Scientist: The target is a barstar (barnase inhibitor) domain-containing protein from Actinomycetes: MTQLEFWPDYGAGPLWTEDGKAADLAVLGLPDRLVERLAVWNGQYAEEKVPLPGSGDAEWLREGVALLRRTREALGSSFQIVVTEPWWDEDPI

The starting antibody Fv, numbered sequentially along each chain, is: VH: QITLKESGPTLVKPTQTLTLTCTVSGFSVRDYSVNWIRQPPGKALEWLGVIFGRGKTNYNAAFMSRLTITKDNSKNQVVLTMNNMDPVDTATYYCAREVYLNSSIAILYWGQGTLVTVSS VL: DIQMTQSPSSLSASVGDRVTITCKASQDISSLLAWYQQKPGKAPKLLIYDASSRFTGVPDRFSGSGYGTDFTFTISSLQPEDIATYFCQQYKSDPWTFGQGTKLEIK

This is the structural model for those sequences.
């Protein structure tokens, strides 16, 4: 089982290997549509997007949660995706 | 307001090449994927292919030998080219954009469609 | 390619009836299925996504269920404006594939 971290950032991401390098999305075997959307979504990252401080960008945050869920489903049990930032929690209310 | 509109010839002869243009408004084709989907009269929809925002294409294998999808980001247009048209290719052609809804995907925005008739 | 087999191909029912349409996928698509309504001469409209989620503004009488390969679309109480063709679509993998449609008529 391979561990990845979900963390949007400038220039690379949103998936990272345990040694802190950006994961190559195309090599992970994700569907092309998902790879495309992850890349474009991550390219929209800016510090004001996350809620530190303030509320961040609600639409961008909501899409990030959806993309994380789809990425977990597409990778299956071969990968574990960890999150550190609390706003990526997939528990919808 | 998000819109897509197909334009091009409505009548082509067998063996000719069809070229259709999808002009979009309310979003950039630089940032979003555009799909081409057709519907023969009285039959199921058929997905033809997609061009992604970053320019990669994916085609339905049944059509890929004669299908090309290109785009012009500055004109916000996506172009379908289909060679060697046959009467069985008579259909309404749509361009369409998917959206992510929560953790899912769906085709929400459709063009009005254009009927292309292939006959001698 | 994932084939979508829809039944019935046509259906006639009275206003107020409960209407049920089924789709079967040739492979497991989990919940990655949408239902569309299409009226003559018009582009399809999204009704249900993720097998069971109603799109914004879609009346409560429309519902969907299923997981894996067997999916059901239901209109709980048929209204006159519901005359249309209904079809499913899988989006688990490219090529996206569609059911052949169910033409719904009012008696």
């Amino acid at each position: 089982m391979t561990q990845l971290e979900f963390w949007p950032d400038y220039g690379a991401g949103p998936l990272w290997t345990e040694d802190g390098k950006a994961a190559d999305l195309a090599v992970l075997g994700l569907p092309d549509r998902l790879v495309e959307r992850l890349a474009v979504w991550n390219g929209q990252y800016a510090e004001e997007k996350v809620p530190l401080p303030g509320s961040g960008d609600a639409e961008w945050l909501r899409e990030g949660v959806a993309l994380l869920r789809r990425t977990r489903e597409a990778l299956g049990s071969s990968f574990q995706i960890v999150v550190t930032e609390p706003w990526w929690d997939e528990d919808p209310i | 307001q998000i819109t897509l509109k197909e334009s091009g010839p409505t009548l082509v002869k067998p063996t000719q090449t069809l070229t259709l243009t999808c002009t979009v408004s309310g979003f950039s084709v630089r940032d979003y994927s555009v799909n081409w989907i057709r519907q023969p009269p009285g039959k199921a929809l058929e997905w033809l292919g997609v061009i992604f925002g970053r320019g990669k294409t994916n085609y339905n294998a049944a059509f890929m030998s004669r299908l090309t999808i290109t785009k012009d980001n500055s004109k916000n247009q996506v172009v379908l080219t289909m060679n060697n048209m046959d009467p069985v290719d008579t259909a309404t052609y749509y361009c369409a954009r998917e959206v992510y809804l929560n953790s899912s995907i769906a085709i929400l925005y459709w063009g009005q469609g254009t009927l292309v008739t292939v006959s001698s | 390619d994932i084939q979508m087999t829809q039944s019935p191909s046509s259906l006639s029912a009275s206003v107020g009836d409960r209407v049920t349409i089924t789709c079967k996928a040739s492979q497991d698509i989990s919940s990655l299925l949408a239902w569309y309504q299409q009226k003559p001469g018009k582009a399809p409209k999204l009704l249900i996504y993720d097998a069971s989620s109603r799109f914004t503004g879609v009346p409560d009488r429309f519902s969907g269920s299923g997981y894996g390969t067997d999916f059901t679309f239901t209109i709980s109480s048929l209204q006159p404006e519901d005359i249309a063709t209904y079809f499913c679509q899988q989006y688990k993998s490219d090529p996206w594939t569609f059911g052949q449609g169910t033409k719904l008529e009012i008696k």

Colleague: All structures and outcomes here are computed predictions, not laboratory measurements.

Scientist: What does light-chain Trp96 to Tyr, in CDR-L3, do?

Colleague: Predicted affinity falls. Neither the starting design nor this variant with a smaller ring has a reliable pose, so contacts cannot explain why.

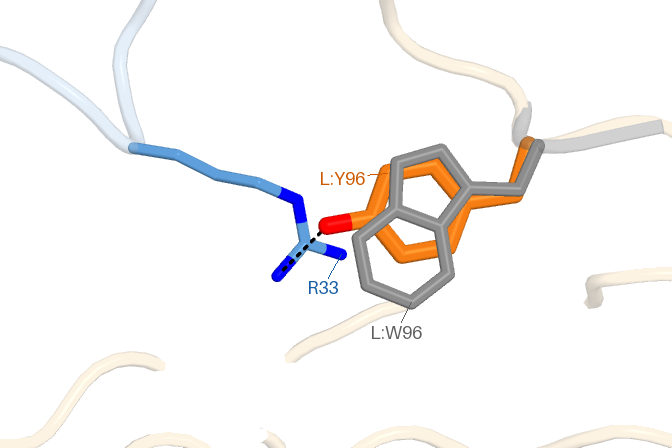
Light-chain Trp96 to Tyr beside target Arg33, with the old side chain gray, the new one orange and target residues blue. Each close-up shows one of several predicted models, with close polar atoms joined by dashes; a bond that most other predictions lack is treated as absent in the text.

Scientist: And heavy-chain Phe52 to Lys, in CDR-H2?

Colleague: Predicted affinity falls here too. A flexible cation replaces an aromatic ring, and the antibody's placement remains uncertain.

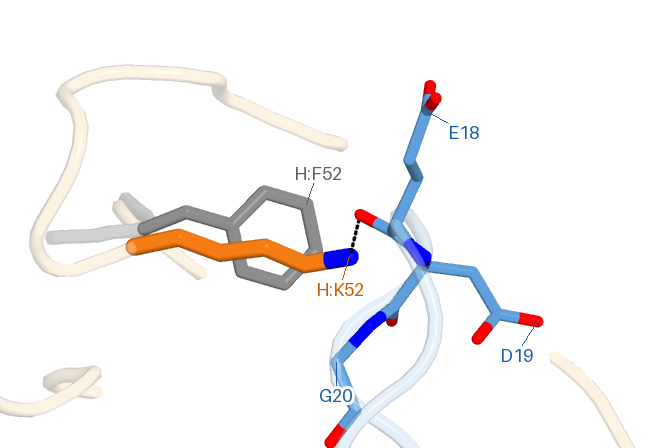
Heavy-chain Phe52 to Lys with target Glu18, Asp19 and Gly20, the old binder overlaid on the new pose.

Scientist: What about heavy-chain Phe52 to Tyr with light-chain Trp96 to Tyr?

Colleague: The pair lowers predicted affinity. Both positions stay aromatic, but there is no dependable pose to interpret.

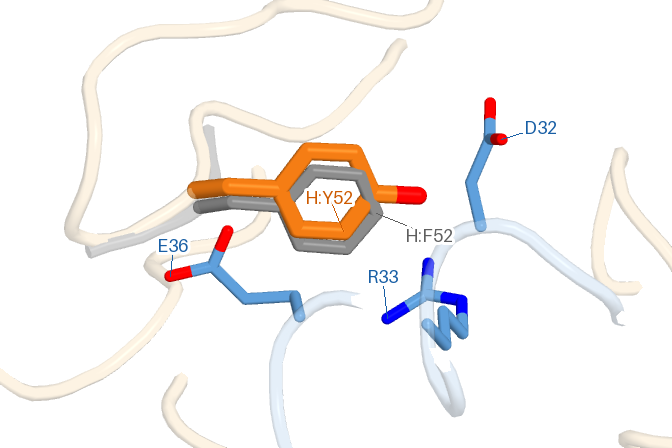
Heavy-chain Phe52 to Tyr with target Asp32, Arg33 and Glu36.

Scientist: How does heavy-chain Phe52 to Asn fare with Ser104 to Arg in CDR-H3?

Colleague: Again predicted affinity falls. The binding mode is unresolved, and neither mutation can be blamed individually.

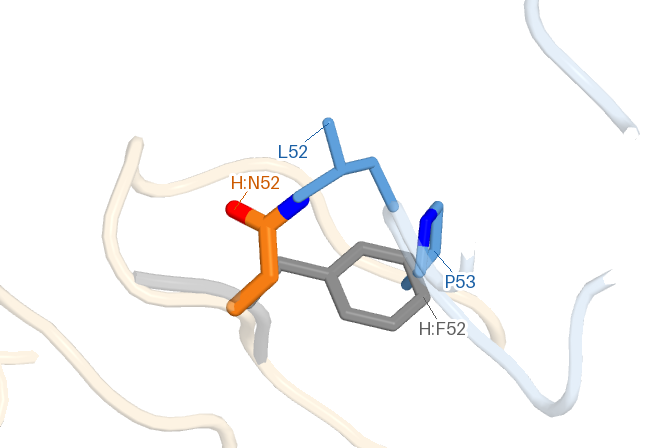
Heavy-chain Phe52 to Asn with target Leu52 and Pro53, the old binder overlaid on the new pose.

Scientist: And heavy-chain Val50 to Tyr, in CDR-H2, with light-chain Trp96 to Gln?

Colleague: Predicted affinity falls, with no trustworthy contacts to suggest a cause. The starting design is still the running best.

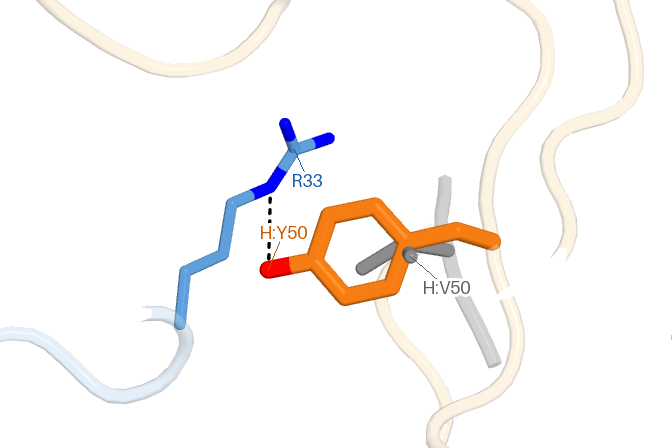
Heavy-chain Val50 to Tyr with target Arg33.

Scientist: What happens with heavy-chain Ser104 to Trp?

Colleague: Predicted affinity rises, making this the running best. The antibody now adopts a credible pose, with the indole lying against target Arg70. A broad aromatic face suits arginine's flat, charged end, which may help settle the loop.

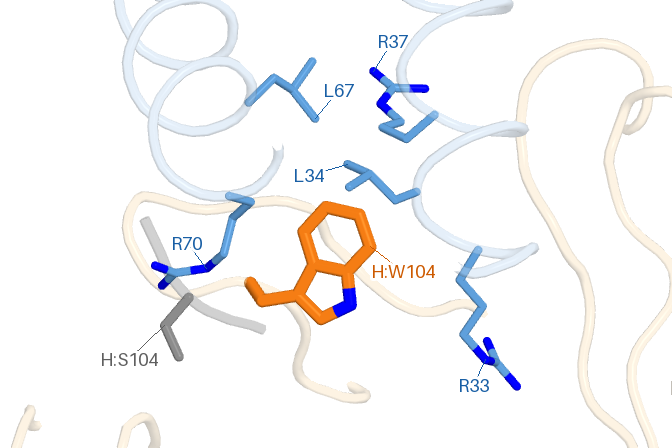
Heavy-chain Ser104 to Trp with target Arg33, Leu34, Arg37, Leu67 and Arg70.

Scientist: On that background, what about heavy-chain Tyr32 to Trp, Ser33 to Glu and Asn35 to Glu, all in CDR-H1?

Colleague: Together they raise predicted affinity, and all three carry forward. Trp32 packs against target Arg37, which Tyr only grazes. Glu35 turns a hydrogen bond with target Arg33 into a salt bridge, while Glu33 brushes target Arg33 and Arg37 instead of Glu36. Matching acids to this basic patch, along with the added packing, plausibly outweighs a cost: target Glu36 loses backbone hydrogen bonds from heavy-chain Gly53 and Arg54, and packing from the latter.

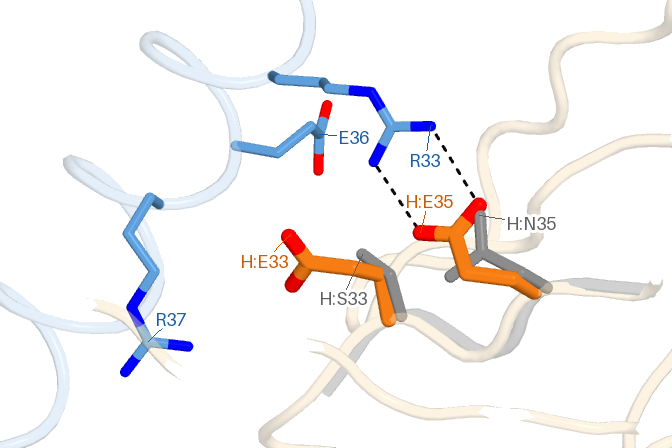
Heavy-chain Asn35 to Glu and Ser33 to Glu with target Arg33, Glu36 and Arg37.

Scientist: What follows from heavy-chain Glu35 to Asn, Phe52 to Leu and Trp104 to Asn?

Colleague: A fall in predicted affinity. The salt bridge to target Arg33 reverts to a hydrogen bond, Leu52 rests against target Asp32 and Glu36 rather than Arg33 and Glu36, and Asn104 gives up target Arg70. Heavy-chain Val50 gains packing against target Arg33 and both backbone bonds to Glu36 return, apparently without compensating.

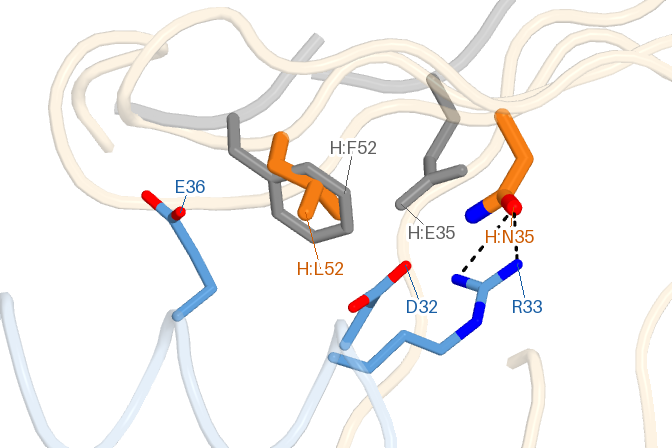
Heavy-chain Phe52 to Leu and Glu35 to Asn with target Asp32, Arg33 and Glu36.

Scientist: And heavy-chain Arg54 to Leu alone, in CDR-H2?

Colleague: Predicted affinity falls. Arg54 forms a salt bridge with target Glu36 and leans on Ala39, whereas Leu only packs against Val40. That hydrophobic contact seems a poor exchange for the charge pair.

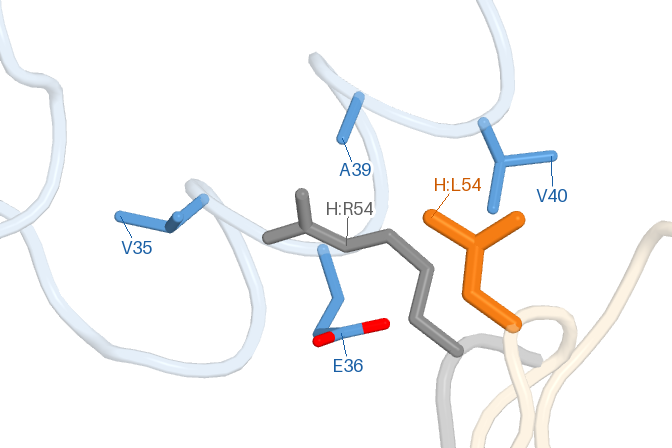
Heavy-chain Arg54 to Leu with target Val35, Glu36, Ala39 and Val40.

Scientist: What about heavy-chain Glu33 to Arg with Glu98 to Ile in CDR-H3?

Colleague: Predicted affinity falls sharply, and the pose becomes unreliable. In the running best, Glu98 forms a salt bridge with target Arg33, and Glu33 sits near target Arg33 and Arg37. Removing both acids while adding a cation probably turns attraction into repulsion.

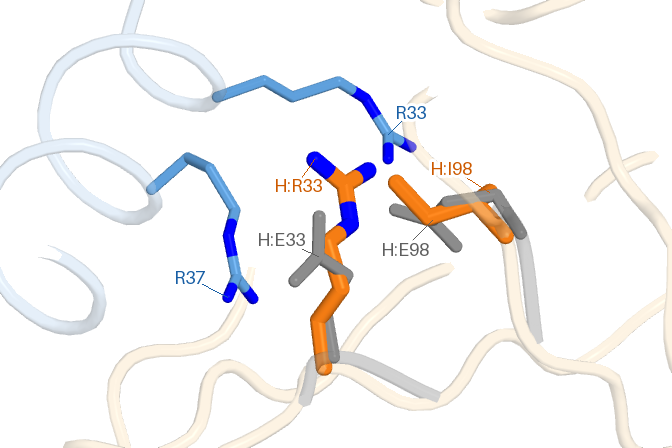
Heavy-chain Glu33 to Arg and Glu98 to Ile with target Arg33 and Arg37, the variant overlaid on the earlier pose.

Scientist: How do heavy-chain Arg54 to Leu, Ser103 to Ala and Trp104 to Leu combine?

Colleague: They lower predicted affinity. In CDR-H3, Ala103 gains packing against target Ala66 and a backbone hydrogen bond to Arg70, Leu104 keeps the Arg70 contact, and heavy-chain Ile105 reaches target Arg33. But Leu54 merely skims the target, and its missing salt bridge may again be the cost.

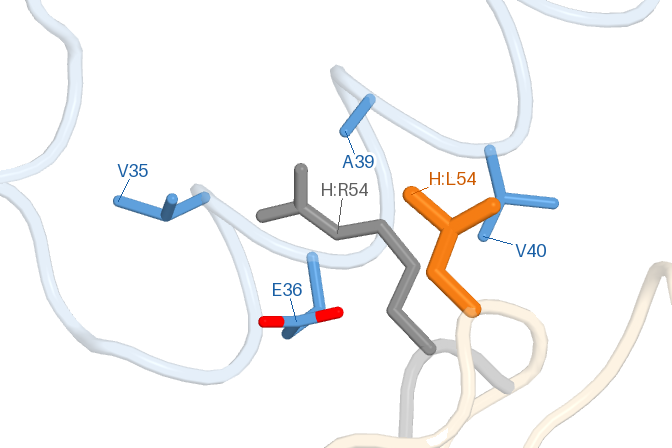
Heavy-chain Arg54 to Leu with target Val35, Glu36, Ala39 and Val40.

Scientist: And heavy-chain Asp31 to Ser, Val50 to Thr and Phe52 to Ile?

Colleague: There is a large fall in predicted affinity, and no convincing pose survives. Beforehand, Asp31 in CDR-H1 hydrogen-bonds to target Arg37 through backbone, Val50 hardly reaches target Arg33, and Phe52 lies against target Arg33 and Glu36. Losing that ring is a plausible cause, though this variant does not isolate it.

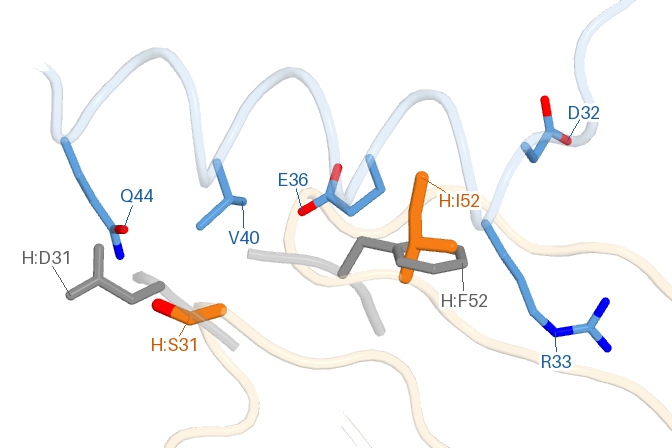
Heavy-chain Phe52 to Ile and Asp31 to Ser with target Asp32, Arg33, Glu36, Val40 and Gln44.

Scientist: What does reverting heavy-chain Trp32 to Tyr do?

Colleague: Predicted affinity holds about level, so Trp stays. Tyr also packs against target Arg37, suggesting either ring serves. New hydrogen bonds, from Tyr32 to target Glu63 and a backbone one between heavy-chain Asn102 and target Arg69, bring no evident gain.

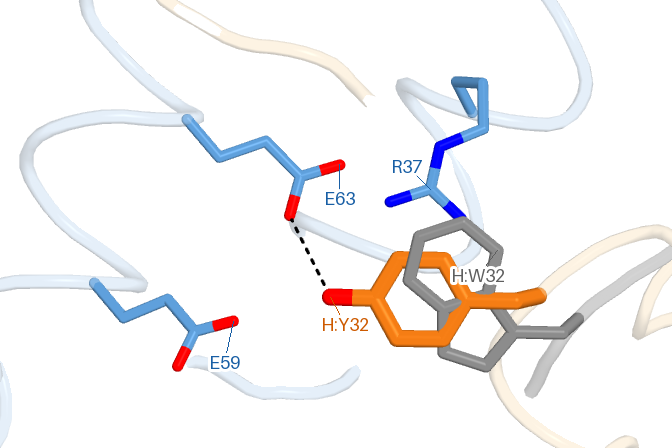
Heavy-chain Trp32 to Tyr with target Arg37, Glu59 and Glu63.

Scientist: And reverting both heavy-chain Glu35 to Asn and Trp104 to Ser?

Colleague: Predicted affinity hardly moves, and the running best stands. The salt bridge to target Arg33 becomes a hydrogen bond, and position 104 leaves target Arg70. Perhaps in compensation, heavy-chain Val50 packs against target Arg33 and heavy-chain Asn58 hydrogen-bonds to target Asp32.

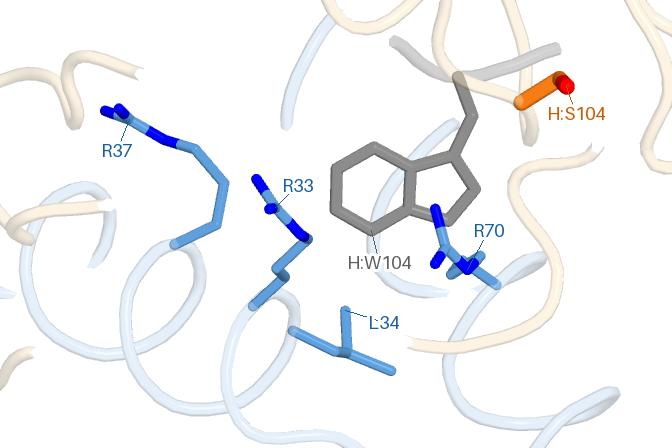
Heavy-chain Trp104 to Ser with target Arg33, Leu34, Arg37 and Arg70.

Scientist: What about heavy-chain Glu35 to Asn with light-chain Tyr91 to Asp, in CDR-L3?

Colleague: Predicted affinity rises, and both mutations join the running best. Light-chain Tyr91 has no stable target contact, while Asp just reaches target Arg70 with a complementary charge. Heavy-chain Asn35 trades the salt bridge to target Arg33 for a hydrogen bond, but heavy-chain Glu33 now bridges to target Arg37, and heavy-chain Asn58 hydrogen-bonds to target Asp32. The acids may be better distributed among the arginines.

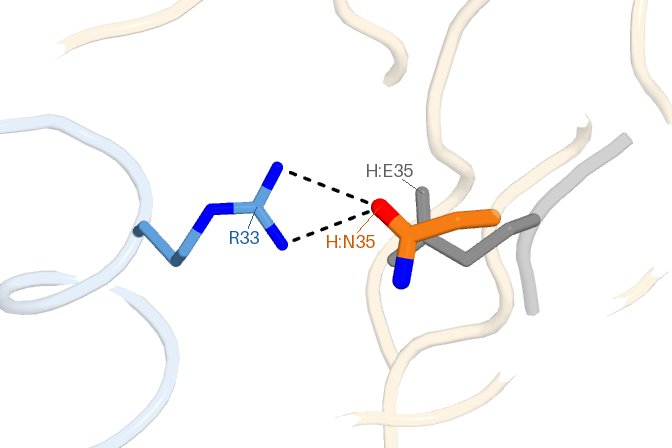
Heavy-chain Glu35 to Asn with target Arg33.

Scientist: How does heavy-chain Trp32 to Phe fare?

Colleague: Predicted affinity is essentially unchanged, and Trp is kept. Phe preserves the packing against target Arg37, again suggesting that several aromatic rings fit. Heavy-chain Tyr100 adds contacts with target Leu34 and Arg70 without a clear benefit.

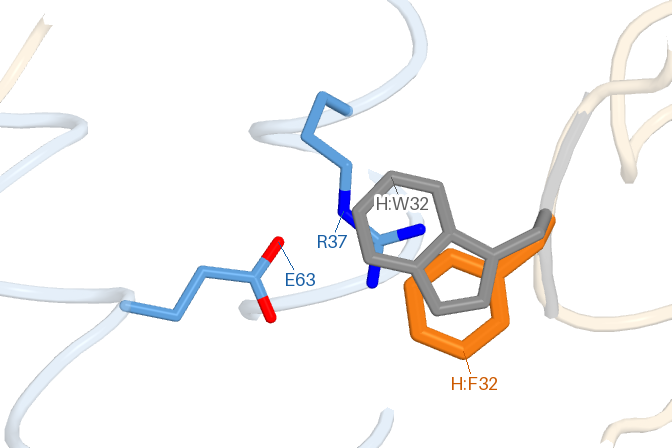
Heavy-chain Trp32 to Phe with target Arg37 and Glu63.

Scientist: And heavy-chain Asn35 to Trp with Val50 to Trp?

Colleague: Predicted affinity falls steeply, leaving no reliable pose. Asn35 hydrogen-bonds to target Arg33 and Val50 lightly touches it, so two bulky indoles probably crowd the space that arginine occupies.

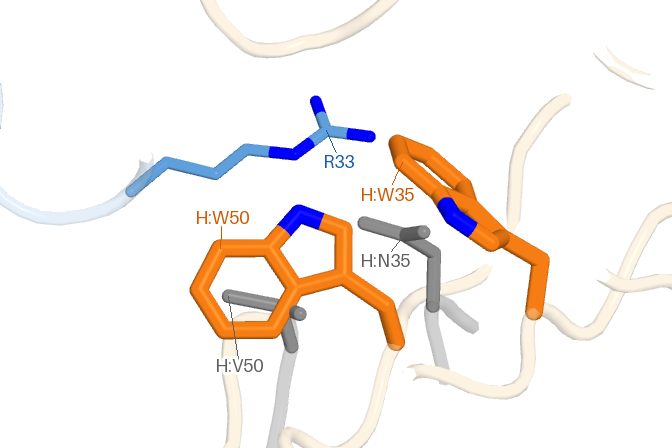
Heavy-chain Asn35 to Trp and Val50 to Trp with target Arg33.

Scientist: What does heavy-chain Trp104 to Ser do on this background?

Colleague: Predicted affinity rises greatly, giving a new running best. Trp104 by now rests against target Glu73 rather than Arg70, and Ser only grazes Arg70, so these contacts alone do not explain the gain. Since Trp helps in the starting design, its value evidently depends on its surroundings. The smaller residue may let light-chain Asp91 engage target Arg70.

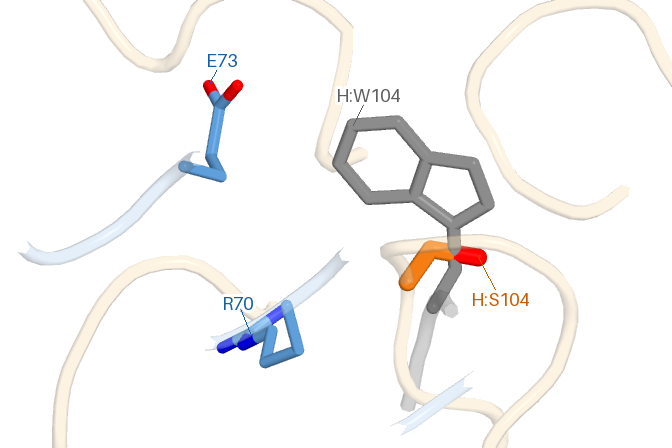
Heavy-chain Trp104 to Ser with target Arg70 and Glu73.

Scientist: Which design is best overall?

Colleague: That last variant, with a confidently modelled interface and predicted affinity far above the start: VH: QITLKESGPTLVKPTQTLTLTCTVSGFSVRDWEVNWIRQPPGKALEWLGVIFGRGKTNYNAAFMSRLTITKDNSKNQVVLTMNNMDPVDTATYYCAREVYLNSSIAILYWGQGTLVTVSS VL: DIQMTQSPSSLSASVGDRVTITCKASQDISSLLAWYQQKPGKAPKLLIYDASSRFTGVPDRFSGSGYGTDFTFTISSLQPEDIATYFCQQDKSDPWTFGQGTKLEIK

It retains heavy-chain Tyr32 to Trp and Ser33 to Glu, plus light-chain Tyr91 to Asp. Only Asp91 separates it from the earlier double reversion at heavy-chain 35 and 104, which points to a predicted benefit from that acid. It now makes a salt bridge and a backbone hydrogen bond with target Arg70.

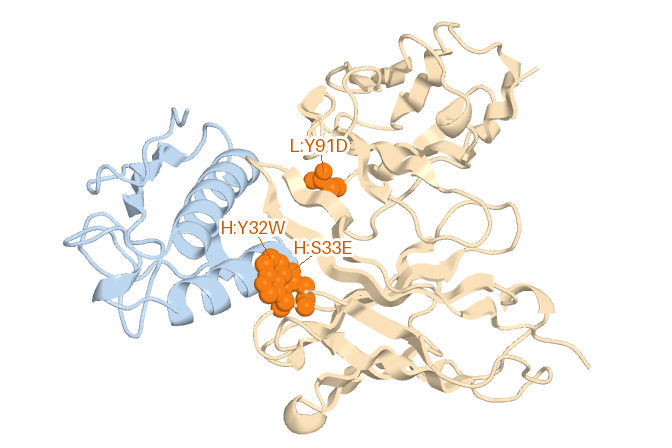
The final complex, with the target pale blue, the binder pale orange and side chains differing from the start as orange spheres.

Scientist: So what does this target want from a binder?

Colleague: The predictions favor acids and aromatic rings around its helical arginines. Target Arg33 takes salt bridges from heavy-chain Glu98 and light-chain Asp94, a hydrogen bond from heavy-chain Asn35, and packing from heavy-chain Phe52 and light-chain Trp96. Target Arg37 pairs with heavy-chain Glu33 and lies against heavy-chain Tyr100 and position 32, where Trp, Tyr and Phe perform similarly. Target Arg70 is best served by light-chain Asp91 together with a small Ser at heavy-chain 104. The target's acidic Glu36 and Asp32 call for positive partners, heavy-chain Arg54 and Lys56.

The predictions disfavor stripping the acids from heavy-chain 33 and 98, putting bulky rings at both 35 and 50, or exchanging Arg54 for Leu. Every variant replacing heavy-chain Phe52 or light-chain Trp96 also loses predicted affinity, so both rings are worth keeping.